Shaping a nanobody to the helical face of a RelE/ParE toxin

A helical surface rich in alanine poses an awkward chemical problem. Its small side chains give a partner little to grip, and its backbone polar groups are mostly occupied with one another, so a binder must find complementarity in low hydrophobic relief and among scattered polar residues. The surface considered here belongs to a type II toxin-antitoxin system RelE/ParE family toxin from Duganella, possibly a single domain of it, and the binder is a nanobody. All structures and binding outcomes below come from computation, not from experiment.

The target sequence is MTWHPDALADVARLHQFLSQSSPAAARRGAAAIIKAANKIIRTPHLGTPCAEFREWPAKFGKRAYVLRYFILDNGDVLITRVWHSREQKPI

The starting nanobody is QVQLQESGGGLVQPGGSLRLSCAASGSSFIFDLMGWYRQAPGKQRELVAAINSDGGTKYADSVKGRFTISRDNAKNTVYLQMNSLKPEDTAVYYCTAIDLSTGAFYWGQGTQVTVSS

Computed backbone of the complex, before any changes:
Amino acid sequence: MTWHPDALADVARLHQFLSQSSPAAARRGAAAIIKAANKIIRTPHLGTPCAEFREWPAKFGKRAYVLRYFILDNGDVLITRVWHSREQKPI
Amino acid sequence: QVQLQESGGGLVQPGGSLRLSCAASGSSFIFDLMGWYRQAPGKQRELVAAINSDGGTKYADSVKGRFTISRDNAKNTVYLQMNSLKPEDTAVYYCTAIDLSTGAFYWGQGTQVTVSS
């Protein structure tokens, strides 16, 4: 499993935003992202298809992030974007 | 405990260059991401550049072609070469590092960059 620099920058942005008001919620959000990524690698075809990619929610309490990923030709997973479920989807 | 320390900021004329450095102390592992964010007075913190452990990079559109991010994993250090600096590049520049294996996110204290004649 590989993380695109876009996805890692997304994670940093989301973590920084939440940690300003709730460091505990920021930690839970980071843990939820990691947990979702581990589920994707085990069963990558279970993510919701969306055009050429798939989407998988990372829920934590009343909040959720969404991971966007591709299944590469060799079967590897590439995580490309992460956003808050109430945000506008990135391009 | 991990700490990020930025250096290399300062006052420079428009068109000039600066090289920022950020060293991570208290850790010997390779971060999944190292990067630079900046914040100008009265504005939100924005991404400048990021680099993953494989050398993949991302740049803000406003700095593409002028700024170059690089990392030295042996020194646990990330660099930002800033060329052709403009007054709009004036900001506090913050280093960040991410270790996804532990869910650890680190931010530096910031270094001031001022571009003014």

Residues are numbered sequentially along each chain, without an antibody numbering scheme. In the starting model, the binder's Leu33 in CDR1 rests on target Leu8. In CDR2, Asn52 hydrogen bonds to the backbone of target Trp3, while Lys58 lies across Pro5, Asp6 and Ala9 and forms a salt bridge with the aspartate. In CDR3, Ile98 meets target Ala12, Leu100 meets Trp3 and Leu8, and Phe105 covers Val11, His15 and Ala30. From the framework, Tyr37 and Leu47 engage the target around Ala9 and Ala12, and Arg45 and Trp107 reach Gln16. This design is the first lead, and every swap is made in the binder of the current lead.

Round 1 swaps Leu33 to Tyr, Thr57 to Ala, Lys58 to Arg and Phe105 to Leu, and predicted affinity decreases sharply. No reliable pose emerges, so the new contacts are unknown. Arginine keeps the charge that pairs with target Asp6, but tyrosine may be too large to sit against Leu8.

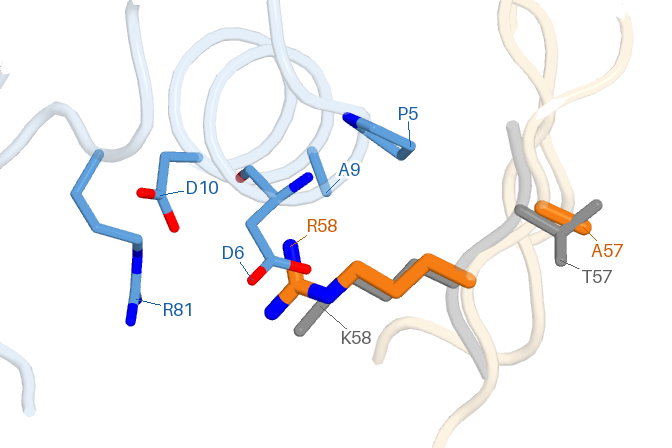
Lys58 to Arg and Thr57 to Ala, overlaid on the lead's pose near target Pro5, Asp6 and Ala9, with old side chains gray, new ones orange and target residues blue. Here and below, any dashes link polar atoms that lie close in one sampled model; the discussion ignores those that don't recur across predictions.

Round 2 combines Leu33 to Phe, Gly56 to Ile in CDR2, Leu100 to Tyr and Phe105 to Asn, for a large predicted loss. The complex cannot be modelled with confidence. Rings replace both leucines on target Leu8, and an amide replaces the ring on Val11, so either crowding or lost hydrophobic contact could be responsible.

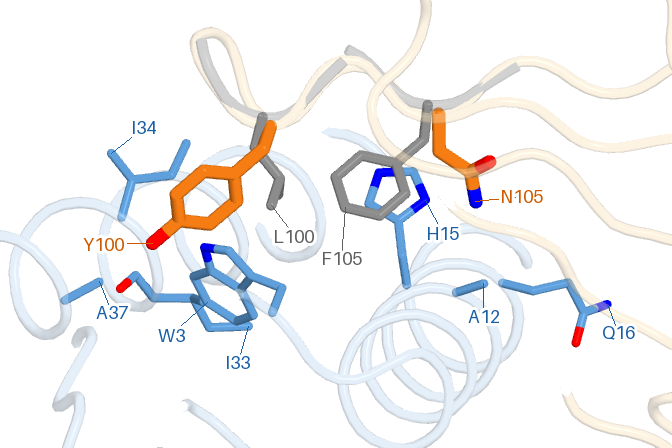
Leu100 to Tyr and Phe105 to Asn, overlaid on the lead's pose near target Trp3, His15 and Ile34.

In round 3, Ile98 to Leu leaves predicted affinity about level. Moving the branch outward along the side chain shifts its contact from target Ala12 to Val11. Meanwhile the binder's Tyr37, Arg45 and Lys58 lose their packing against Ala12, Gln16 and Asp6, respectively. The changes may offset one another, and the swap is not kept.

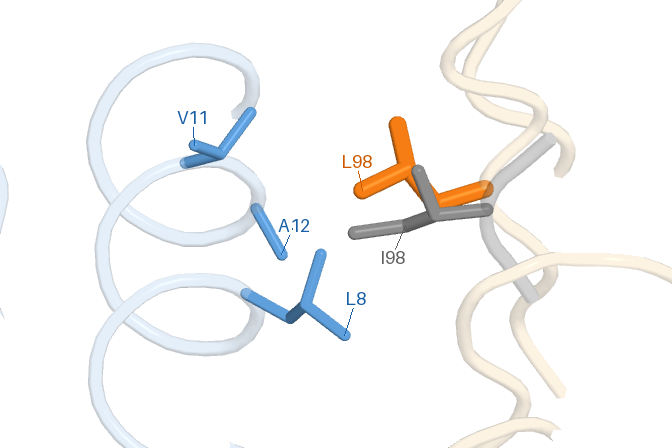
Ile98 to Leu beside target Leu8, Val11 and Ala12.

With Asp54 to Asn in CDR2 and Leu100 to Phe, Gly103 to Arg and Phe105 to Leu in CDR3, the round 4 variant is predicted to bind far worse. Its placement is uncertain. Gly103 only grazes target Ala30 and Ile34, and a long cationic chain seems ill suited to that nonpolar patch, though the other swaps may contribute.

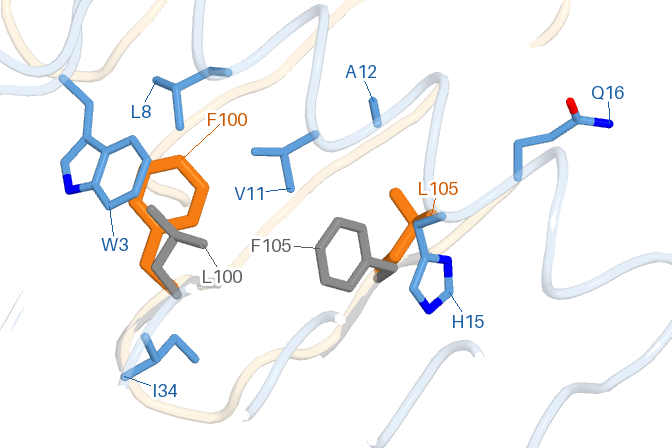
Leu100 to Phe and Phe105 to Leu, overlaid on the lead's pose near target Trp3, Leu8, Val11 and His15.

Round 5 takes Asp32 to Phe in CDR1, Leu33 to Asn, Gly56 to His and Gly103 to Tyr. Predicted affinity decreases steeply, and no dependable complex results. Rings at the glycine positions demand room that may not exist, while asparagine is a poor chemical match for target Leu8.

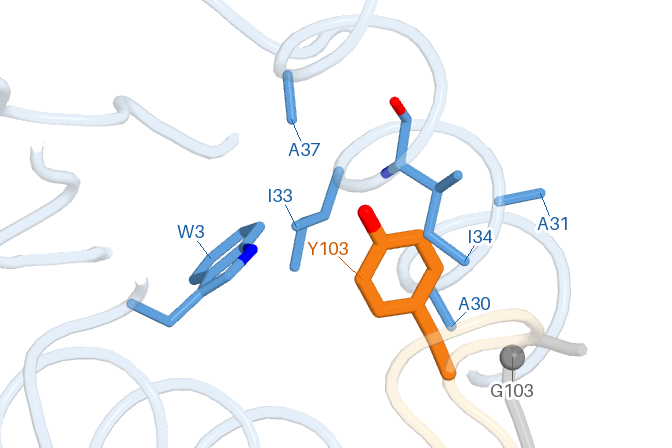
Gly103 to Tyr, overlaid on the lead's pose near target Ala30, Ala31 and Ile34.

Round 6 pairs Gly103 to Ala with Ala104 to Asp and brings no appreciable predicted change. The added methyl brushes target Arg27, Ala30, Ala31 and Ile34, and the aspartate gives position 104 a salt bridge to Arg27. However, the binder's Tyr37 no longer packs against Ala12, nor Arg45 against Gln16. An exposed ion pair often earns little because water competes for both charges. The lead is unchanged.

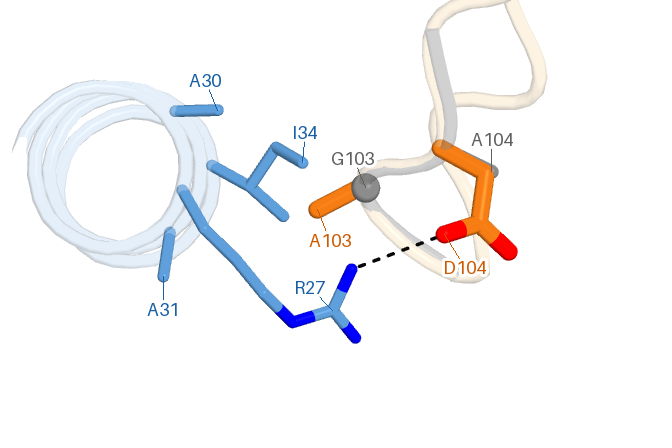
Gly103 to Ala and Ala104 to Asp beside target Arg27, Ala30, Ala31 and Ile34.

A large predicted loss follows Asp32 to Asn, Thr57 to Leu, Ile98 to Met and Phe105 to Asn in round 7. There is no trustworthy pose to inspect. Asparagine at 105 recurs from round 2, which suggests, without isolating the effect, that the patch around target Val11 needs a hydrophobic cover.

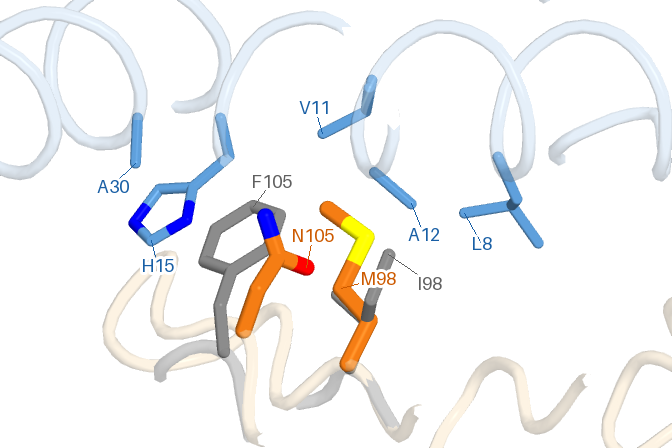
Phe105 to Asn and Ile98 to Met, overlaid on the lead's pose near target Val11, Ala12 and His15.

Round 8 introduces Leu33 to Gln, Asn52 to Thr, Lys58 to Tyr and Gly103 to Met, and the variant is predicted to bind worse. Its pose is unresolved. Tyrosine cannot reproduce the salt bridge to target Asp6, and glutamine brings a polar tip to Leu8; either is a plausible cost.

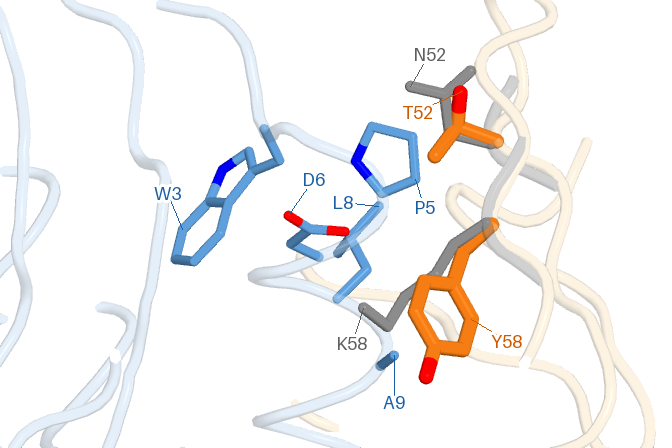
Lys58 to Tyr and Asn52 to Thr, overlaid on the lead's pose near target Trp3, Pro5 and Asp6.

In round 9, Leu33 to Gln, Asn52 to Ala, Asp54 to His and Phe105 to Thr together decrease predicted affinity greatly. The model finds no secure placement. Alanine lacks the amide that bonds to the target's Trp3 backbone, and threonine is probably too short to span Val11, His15 and Ala30.

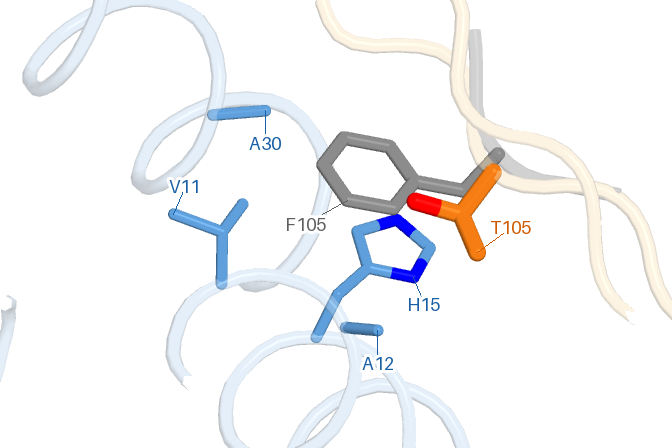
Phe105 to Thr, overlaid on the lead's pose near target Val11, His15 and Ala30.

Round 10 makes Ser28 to Thr in CDR1, Gly103 to Ala, Ala104 to Asp and Phe105 to Leu, and predicted affinity increases. Leu105 keeps target Val11 and His15 but exchanges Ala30 for Ala12. Ala103 now sits firmly against Ala31 and Ile34, and Ile98 moves from Ala12 to Leu8. Neither Thr28 nor Asp104 holds a steady contact. Only the swaps at 28 and 105 distinguish this variant from round 6, so a reasonable inference is that the smaller leucine lets CDR3 settle more closely, although it also appears in the losses of rounds 1 and 4. All four swaps enter the current lead.

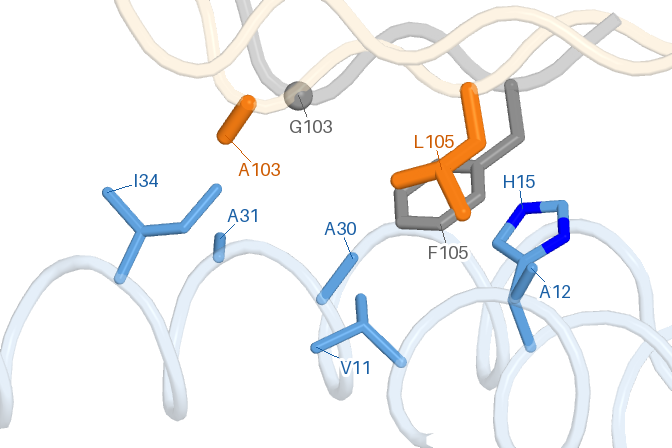
Phe105 to Leu and Gly103 to Ala beside target Val11, Ala12, His15, Ala31 and Ile34.

Round 11 tries Ile98 to Phe with Ala103 to Arg, and the design is predicted to bind much worse. No convincing pose remains. Both positions lie directly against the target, at Leu8 and at Ala31 and Ile34, where extra bulk could push the loop away.

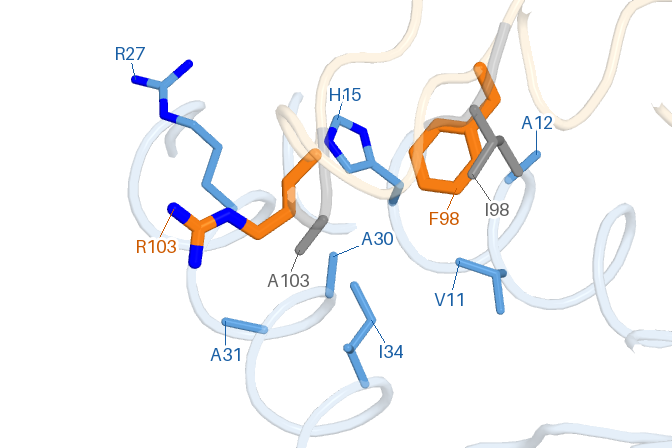
Ala103 to Arg and Ile98 to Phe near target Val11, Ala12, Ala31 and Ile34.

Leu33 to Thr and Asn52 to Gly, in round 12, produce a heavy predicted loss. The variant cannot be placed reliably. Asn52 only skims target Trp3, Pro5 and Leu8 in this lead, but removing its side chain while shortening residue 33 may leave Leu8 poorly covered.

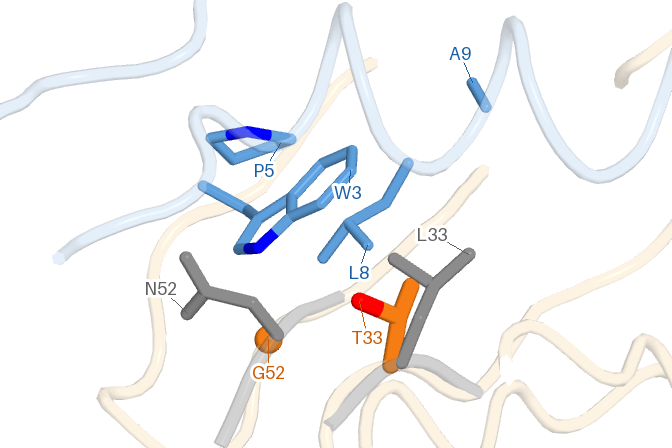
Leu33 to Thr and Asn52 to Gly, overlaid on the lead's pose near target Trp3, Pro5 and Leu8.

Round 13 returns to Ile98 to Leu, and the result is a predicted gain. The residue leaves target Leu8 for Val11, while the binder's Ala103 gains a backbone hydrogen bond to His15 and packs against Arg27 and Ala30. Framework contacts are surrendered: Tyr37 loses its hydrogen bond to the Ala9 backbone and its contact with Ala12, and Arg45 leaves Gln16. The same swap is neutral in round 3, so its value appears to depend on the remodelled CDR3 around it. Leu98 is carried forward.

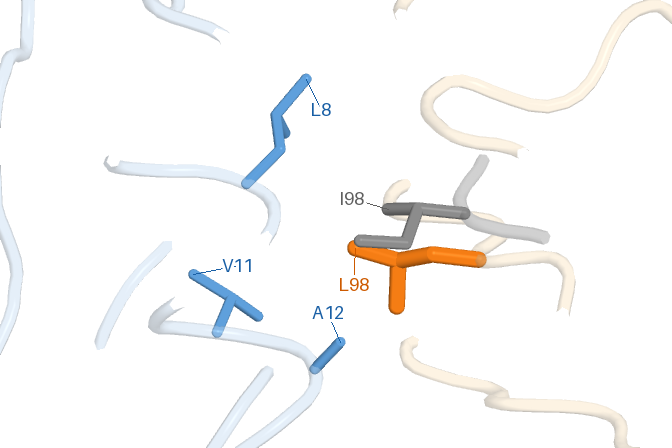
Ile98 to Leu beside target Leu8, Val11 and Ala12.

In round 14, Asn52 to Leu alone decreases predicted affinity sharply. In the current lead the asparagine again bonds to the backbone of target Trp3, whereas the variant has no credible pose. Leucine is similar in size but may bury that backbone group without offering it a polar partner.

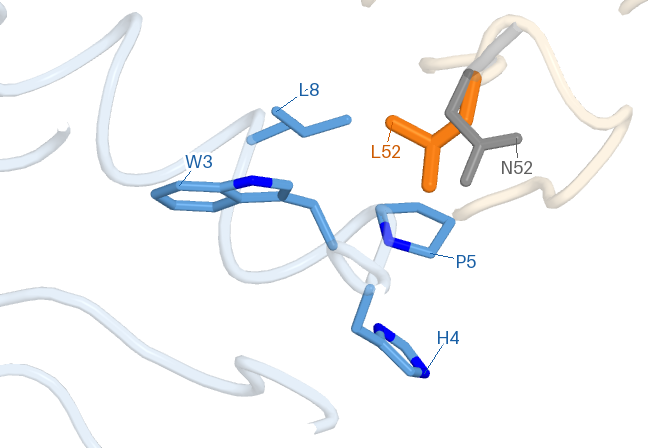
Asn52 to Leu, overlaid on the lead's pose near target Trp3, His4, Pro5 and Leu8.

Round 15 joins Asn52 to Leu with Asp54 to Gly, Ala103 to Gly and Leu105 to Phe, and the variant is predicted to bind far worse. Its contacts cannot be assigned. The reversions remove the methyl on target Arg27 and Ala30 and put a ring where leucine meets Ala12, His15 and Gln16, but Leu52 could account for the loss by itself.

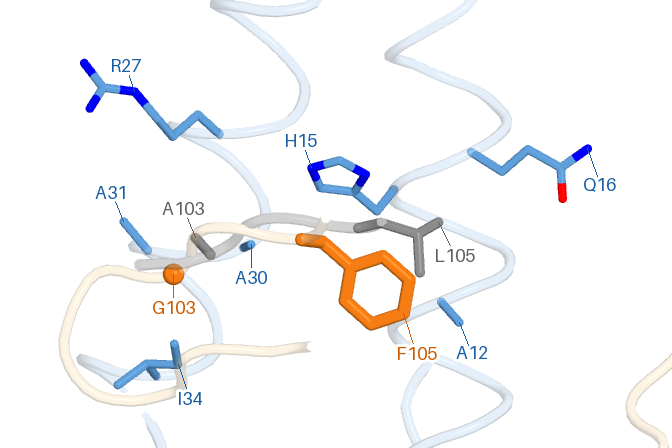
Ala103 to Gly and Leu105 to Phe near target Ala12, His15, Gln16, Arg27 and Ala30.

Round 16 couples Asp32 to Asn with Asn52 to Thr, and the design is predicted to bind better. Thr52 gives up the hydrogen bond to target Trp3 and instead nestles against Pro5 and Leu8. Its compact shape may supply nonpolar contact while retaining a polar hydroxyl. Residue 32 remains at the fringe of Leu8, but it loses a charge, so credit cannot be divided. Both swaps, seen separately within the losses of rounds 7 and 8, join the current lead.

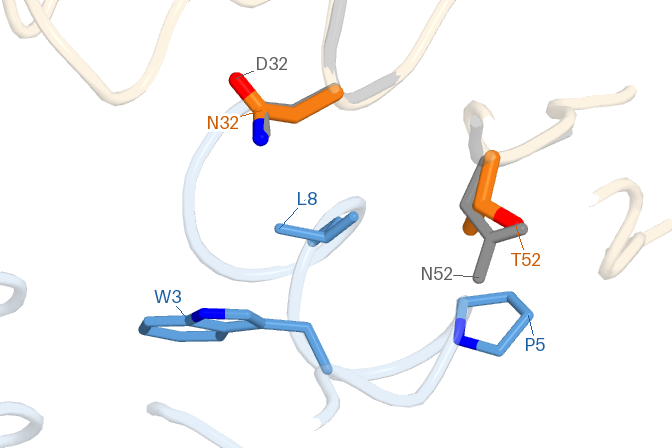
Asn52 to Thr and Asp32 to Asn beside target Trp3, Pro5 and Leu8.

Round 17 applies Leu33 to Thr, Thr52 to Gln, Gly56 to Asn and Leu98 to Phe, giving a large predicted loss. No firm pose is obtained. The swaps alter the side chains fitted against target Pro5, Leu8 and Val11 all at once, and Thr33 and Phe98 have each accompanied an earlier loss.

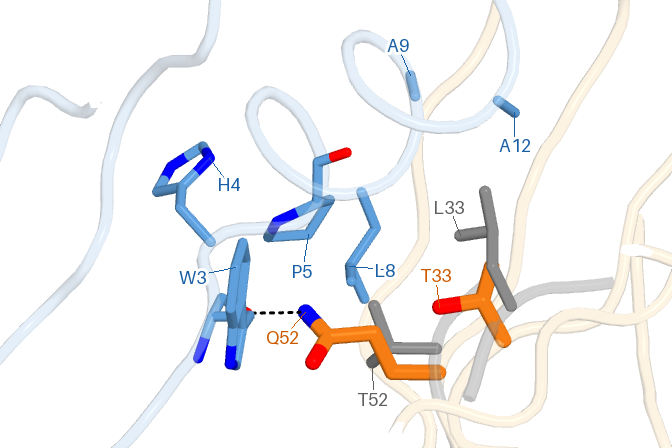
Thr52 to Gln and Leu33 to Thr near target Trp3, Pro5, Leu8 and Ala9.

With Thr52 to Val and Leu105 to Ile in round 18, predicted affinity decreases greatly. Valine keeps the contacts with target Pro5 and Leu8, but isoleucine holds only His15, releasing Ala12 and Gln16, and Ala103 loses its backbone hydrogen bond. The Tyr37 and Arg45 contacts given up in round 13 return without compensating. Branching close to the backbone at 105 may unseat CDR3, although the missing hydroxyl at 52 could also matter.

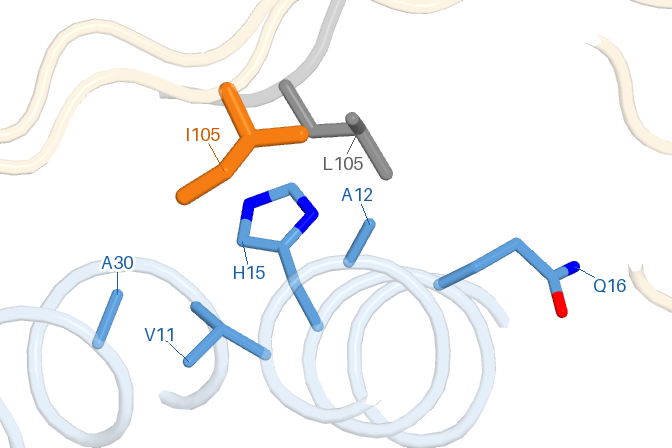
Leu105 to Ile beside target Val11, Ala12, His15, Gln16 and Ala30.

Round 19 reverts Ala103 to Gly, a predicted loss. The backbone hydrogen bond to target His15 survives, but the packing against Ala30 and Ala31 disappears. This isolated swap suggests that the methyl group matters, by filling space and perhaps by stiffening the loop, and alanine is retained.

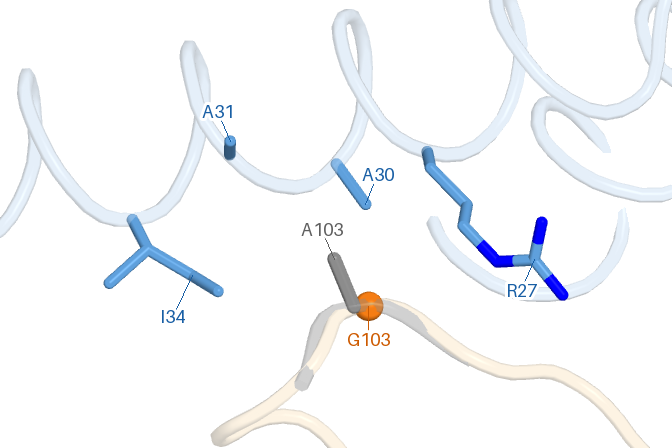
Ala103 to Gly beside target Arg27, Ala30, Ala31 and Ile34.

The best design overall is that of round 16, carrying Thr28, Asn32, Thr52, Leu98, Ala103, Asp104 and Leu105. It is predicted to bind far better than the starting nanobody, through a confidently modelled interface.

Its sequence is QVQLQESGGGLVQPGGSLRLSCAASGSTFIFNLMGWYRQAPGKQRELVAAITSDGGTKYADSVKGRFTISRDNAKNTVYLQMNSLKPEDTAVYYCTALDLSTADLYWGQGTQVTVSS

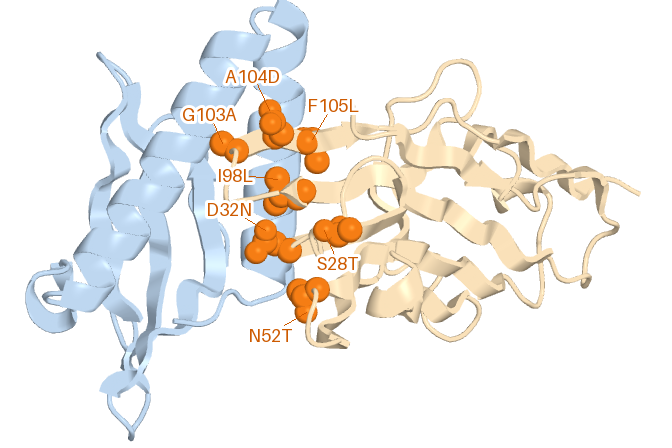
The whole final complex, with the target pale blue, the binder pale orange and side chains that differ from the start shown as orange spheres.

Against this target, the predictions favor modest aliphatic side chains fitted closely to the helices. Binder leucines carry much of the interface: Leu33 on target Leu8, Leu98 on Val11, Leu100 on Trp3, Leu8 and Ile34, and Leu105 on Ala12, His15 and Gln16. Position 103 is best served by alanine, whose methyl meets target Ala30 and Ala31 while its backbone bonds to His15. Position 52 suits a small polar residue, with threonine against target Pro5 and Leu8 in the best design. Lys58 supplies the charge opposite target Asp6, and Trp107 rests on Gln16, whereas the Tyr37 and Arg45 contacts and a salt bridge to target Arg27 appear dispensable.

The predictions disfavor leucine at 52 and glycine at 103, each tested alone. On the weaker evidence of combined swaps, they also argue against replacing Leu33, placing aromatic rings at 98 or 100, putting long or bulky residues at 103, and using polar or beta-branched side chains at 105.